# A nanobody against UPF0235 protein E6J17_04835

The starting design is a 115-residue nanobody that sits against two helices and an adjoining loop of its target, UPF0235 protein E6J17_04835 from the Terrabacteria group. Every structure and binding outcome here comes from computational prediction, not measurement.

Target: MTENEVRFAVRLTPRGGSDAVEGVVDGVLRARVAAPPVEGAANQALLRLLADELGVARRAVRLVAGAAGRQKLVVVEGMTPGEVLARWPGLRV

Starting nanobody: EVQLVESGGGLVQAGESLRLSCAASGSLFGLKSMGWYRQPPGKQREGVAAIYRDGLIWYAESVKGRFAISKANAKNTVYLQMNSLRPEDTAVYYCKVTVGDNEYWGQGTQVTVSS

Numbering is sequential along each chain, not by an antibody scheme.

In CDR1, Lys32 forms a salt bridge with target Asp52 and a hydrogen bond to the backbone of target Val56, while Ser33 bonds to the backbone of target Gly55. In CDR2, Tyr52 rests on target Leu54, Asp54 pairs with target Arg87, and Leu56 leans on that same arginine. Trp58 covers target Gly82, Glu83 and Ala86. In CDR3, Thr98 touches target Val56, and the Asp101 backbone bonds to target Arg59.

Each variant is compared with the reference, the best design so far.

## The CDR loops across the site

Carrying Y52R+W58Y, the binder is predicted to bind far worse than the reference, here the starting design. No reliable pose emerges. Arginine plausibly suits target Leu54 poorly and brings positive charge near target Arg87, while tyrosine offers less surface than Trp58.

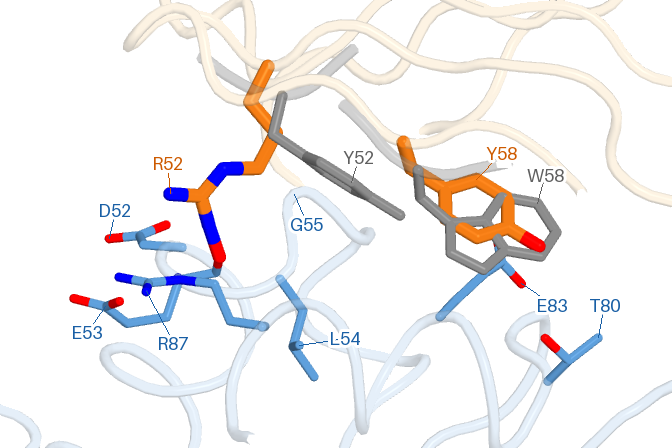
Y52R+W58Y near target Leu54, Glu83 and Arg87, with old side chains gray, new ones orange and target residues blue. Only one of the repeated predictions is pictured each time, with dashes for its possible hydrogen bonds; the text goes by what most predictions agree on, which may be fewer bonds.

With K32Y+D101S introduced, predicted affinity falls sharply. The model cannot place the binder with confidence. Tyrosine cannot reproduce the Lys32 salt bridge to target Asp52, a likelier cause than the CDR3 substitution, since serine retains the backbone that bonded to target Arg59.

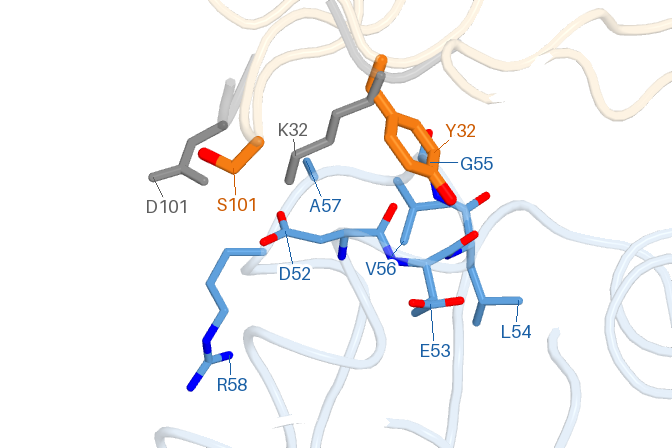
K32Y+D101S laid onto the earlier design's pose, near target Asp52, Val56 and Arg58.

The computed effect of K32D+Y52G is strongly unfavorable for binding. The pose is again uncertain. Aspartate would face target Asp52 with a like charge, and glycine removes the ring that covered target Leu54.

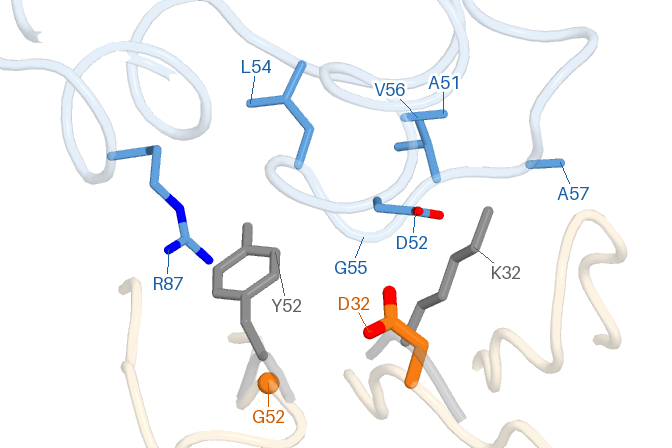
K32D+Y52G laid onto the earlier design's pose, near target Asp52 and Leu54.

## Position 52 and its neighbors

The A50H+Y52W variant appears, in the prediction, to bind more strongly than the reference. Ala50 had no steady contact, whereas His50 packs against target Glu83 and hydrogen-bonds to it. Trp52 keeps the contact with target Leu54, bonds to its backbone, and extends to target Met79, Glu83 and Arg87. Tryptophan's broad ring and NH donor seem well suited to bridging the two helices. Either substitution may contribute, and both enter the reference.

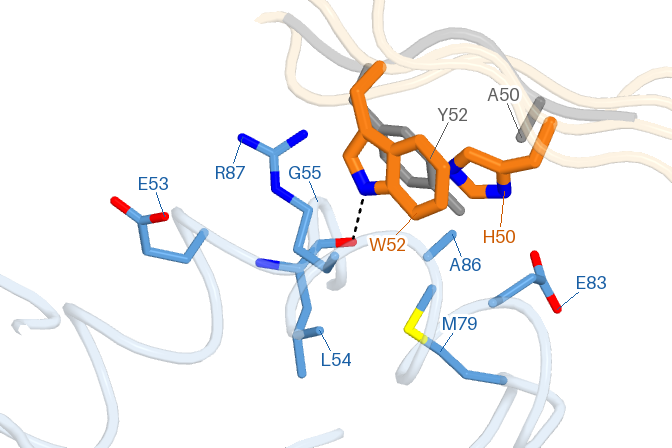
A50H+Y52W near target Leu54, Met79, Glu83 and Arg87.

Carrying W52N+D101E, the binder is expected to bind much more weakly than this new reference. No dependable pose is found. Asparagine can donate a hydrogen bond but cannot cover what Trp52 did. Asp101 only grazed target Ala57 and Arg58, so the lost ring is the likelier explanation.

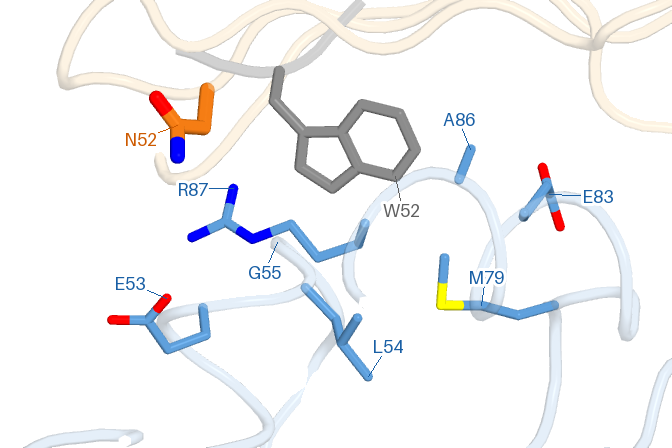
W52N near target Leu54, Met79, Glu83 and Arg87.

With W52M+W58H introduced, modelled affinity falls. Met52 still touches target Leu54 but loses the backbone bond and the reach to target Met79, Glu83 and Arg87. His58 touches the same residues as Trp58, suggesting that the cost lies mainly at position 52.

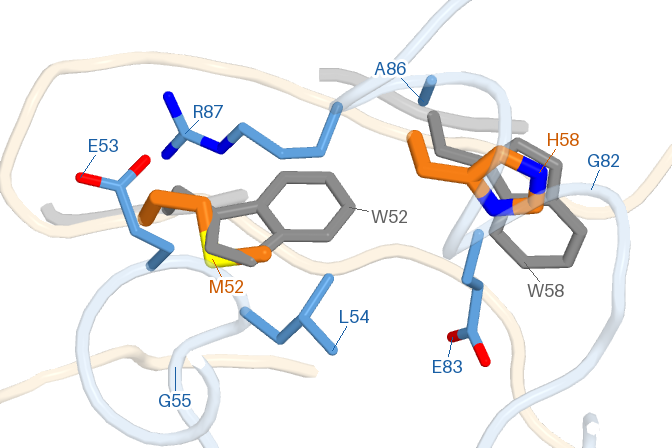
W52M+W58H near target Leu54, Gly82, Glu83 and Ala86.

For K32R+W52F, the predicted effect on binding is unfavorable. Arg32 keeps the salt bridge to target Asp52 but loses lysine's packing and its bond to the target Val56 backbone. Phe52 packs against target Leu54, Met79 and Arg87, yet misses Glu83 and has no donor for the Leu54 backbone. Even conservative substitutions can shed hydrogen bonds.

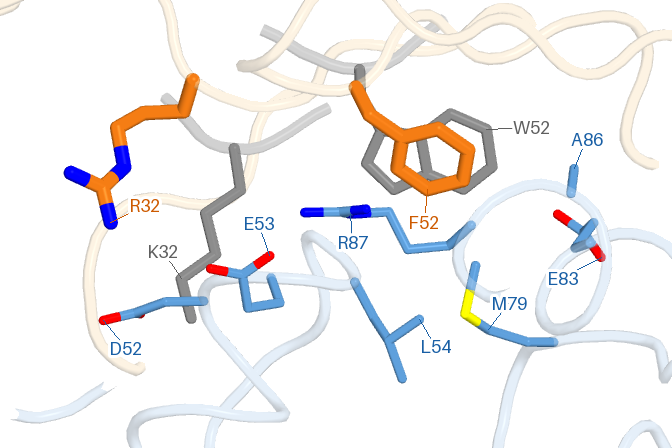
K32R+W52F near target Asp52, Leu54, Met79 and Arg87.

The K32M+D54E variant looks far weaker than the reference in the model. Its placement is unresolved. Methionine resembles lysine in shape but has no charge for target Asp52, and the longer glutamate may misalign the pairing with target Arg87.

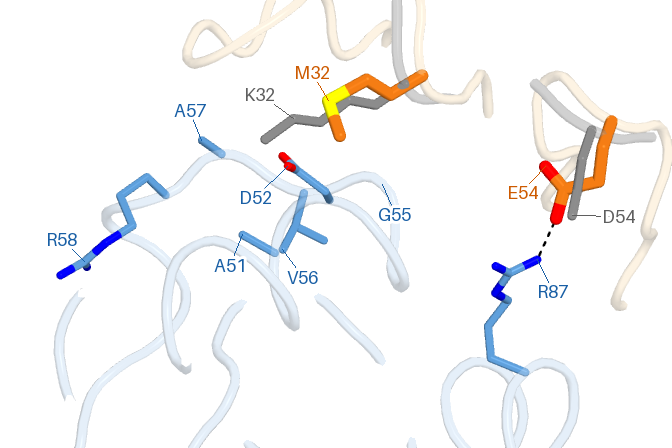
K32M+D54E near target Asp52, Val56 and Arg87.

## Around the target's Gly55 loop and the flanking helices

Carrying M34A+T98V, the binder is predicted to bind better than the reference. Position 34 has no steady target contact before or after, and Val98 packs against target Gly55 and Val56 just as threonine did. Framework Tyr37 gains a hydrogen bond to target Glu83, perhaps through a small shift in seating, but the substituted residues' contacts do not explain the gain. Both substitutions are carried forward.

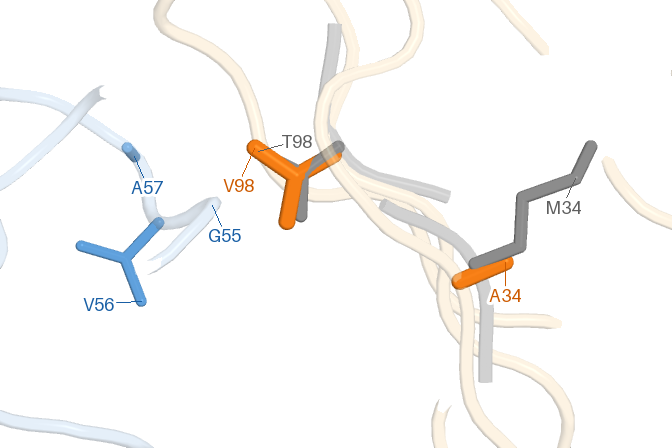
M34A+T98V near target Gly55, Val56 and Ala57.

With W52Y+W58Y introduced, computed affinity drops steeply. Tyr52 touches only target Leu54, giving up the backbone bond and the packing on target Met79, Glu83 and Arg87. Tyr58 keeps target Glu83 but loses Gly82 and Ala86, and the binder's Tyr37 bond disappears. Two smaller rings apparently leave this helix poorly covered.

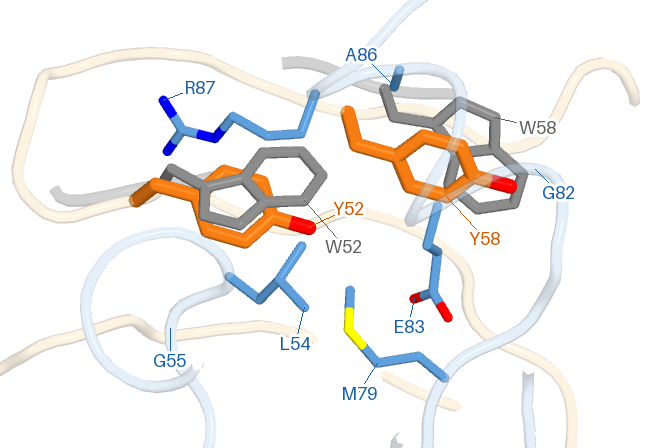
W52Y+W58Y near target Leu54, Gly82, Glu83, Ala86 and Arg87.

D54L+D101E has a strongly unfavorable predicted effect on binding. No trustworthy pose remains. Leucine cannot form the Asp54 salt bridge to target Arg87. In the current reference, Asp101 pairs with target Arg48 and rests on target Arg58, an arrangement that glutamate's extra length may disturb.

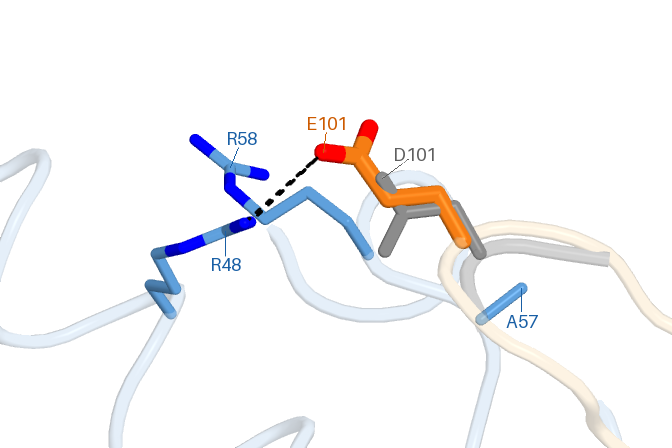
D101E near target Arg48, Ala57 and Arg58.

It seems from the model that K32S+W52D binds much less strongly than the reference. The complex is not confidently defined. Serine relieves the proximity of Lys32 to positively charged target Arg48, but forfeits the salt bridge to target Asp52. Aspartate replaces the Trp52 ring with a small negative group near target Glu83, probably a poor match.

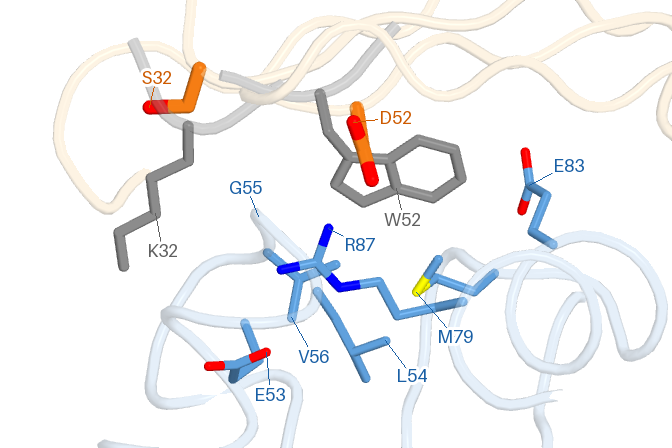
K32S+W52D near target Leu54, Gly55, Met79 and Glu83.

Carrying S33M+E103K, the binder is expected to bind far worse than the reference. The model settles on no pose. Methionine lacks a side-chain donor to replace the Ser33 bond to the target Gly55 backbone. Glu103 only brushed target Ala57, but reversing its charge could also hurt near this arginine-rich surface.

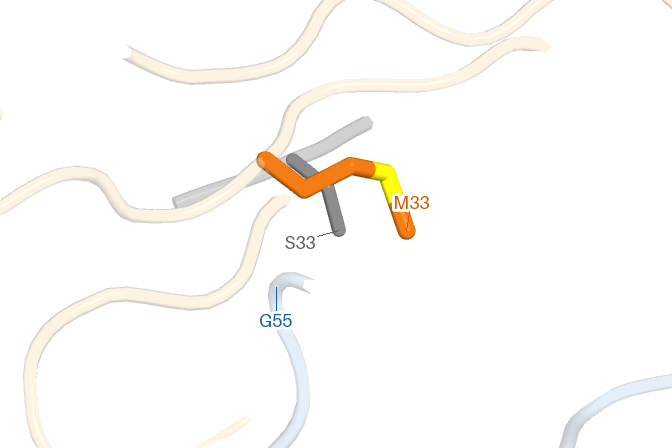
S33M beside target Gly55.

With V98T+V99I introduced, predicted affinity rises. Thr98 preserves valine's packing on target Gly55 and Val56 and adds a bond to the Gly55 backbone. Position 99 makes no steady target contact as either residue. Because opposite swaps at position 98 each accompany a gain, neither shows that threonine or valine is inherently better. This variant becomes the reference.

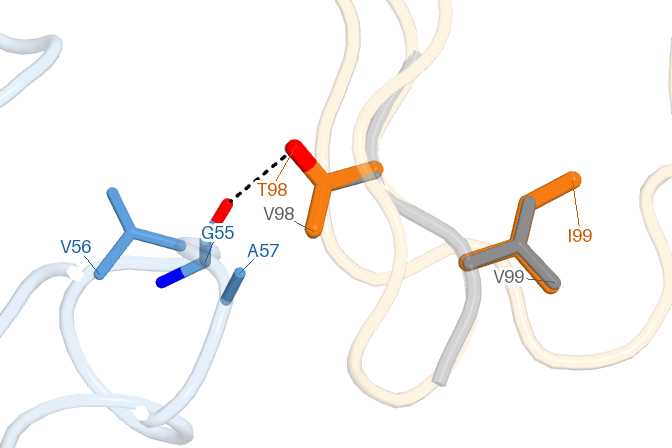
V98T+V99I near target Gly55, Val56 and Ala57.

## The Leu54–Gly55 backbone and its surroundings

The modelled effect of W52G+N102I on binding is highly unfavorable. The binder has no well-defined position. Glycine erases the Trp52 bond to target Leu54 and its packing on target Met79, Glu83, Ala86 and Arg87. Asn102 barely reached target Ala57, so the missing ring probably dominates.

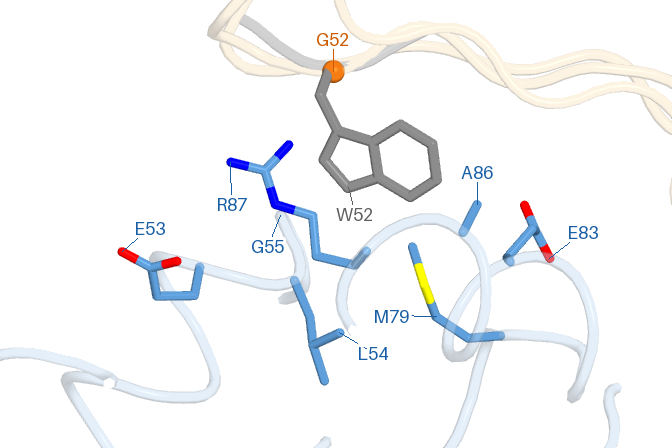
W52G laid onto the earlier design's pose, near target Leu54, Met79, Glu83 and Arg87.

The L31A+S33R variant appears to bind more strongly than the reference, according to the prediction. Neither Leu31 nor Ala31 makes steady target contact. Arg33 keeps serine's packing and backbone bond at target Gly55 and adds a bond to the target Leu54 backbone. Its several donors plausibly suit the exposed carbonyls at this helix end, as methionine could not.

The surrounding contacts also shift. Binder Trp52 regains packing on target Leu54, and Asp101 packs against target Arg58 and bonds to its backbone. Binder Tyr37 loses its bond to target Glu83, while His50 and Trp52 lose touch with target Met79. Both substitutions are kept, with their separate contributions unknown.

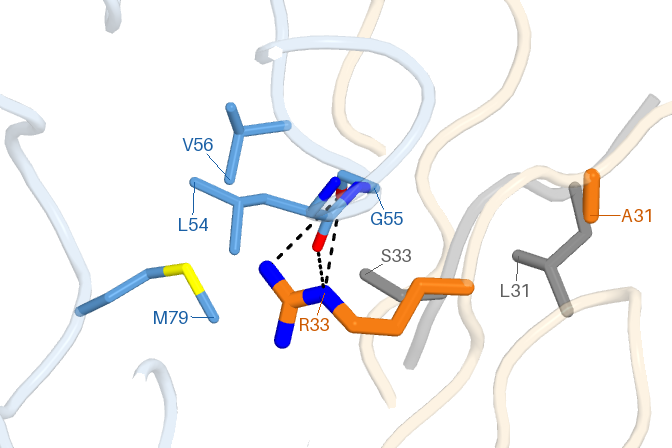
L31A+S33R near target Leu54, Gly55, Val56 and Met79.

## What this target wants from a binder

The best design overall carries L31A+S33R+M34A+A50H+Y52W+V99I. It has a confidently modelled interface and is predicted to bind far better than the starting design.

Final nanobody: EVQLVESGGGLVQAGESLRLSCAASGSLFGAKRAGWYRQPPGKQREGVAHIWRDGLIWYAESVKGRFAISKANAKNTVYLQMNSLRPEDTAVYYCKVTIGDNEYWGQGTQVTVSS

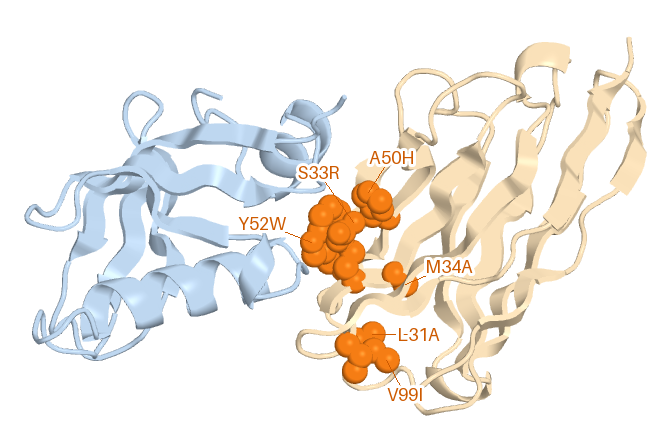
The whole final complex, with the target pale blue, the binder pale orange and side chains that differ from the start as orange spheres.

Substitutions always come in pairs, so preferences at single positions are inferences. In CDR1, the predictions favor lysine at 32, which engages both target Asp52 and the Val56 backbone. At 33 they favor a hydrogen-bond donor, particularly arginine, for the backbone of target Leu54 and Gly55.

In CDR2, they favor histidine at 50 against target Glu83 and tryptophan at 52, which combines broad packing with a bond to the target Leu54 backbone. Asp54 and Leu56 supply negative charge and packing for target Arg87, and the large Trp58 ring covers target Glu83 and Ala86.

In CDR3, a small branched residue at 98 fits against target Gly55 and Val56, and aspartate at 101 suits the region of target Arg58 and Arg59. Positions 31, 34 and 99 change without making steady contact, so any role they have is probably indirect.

The predictions argue against shrinking Trp52 or Trp58, replacing Lys32, placing a nonpolar side chain at 33, or altering the length or charge of Asp54 and Asp101.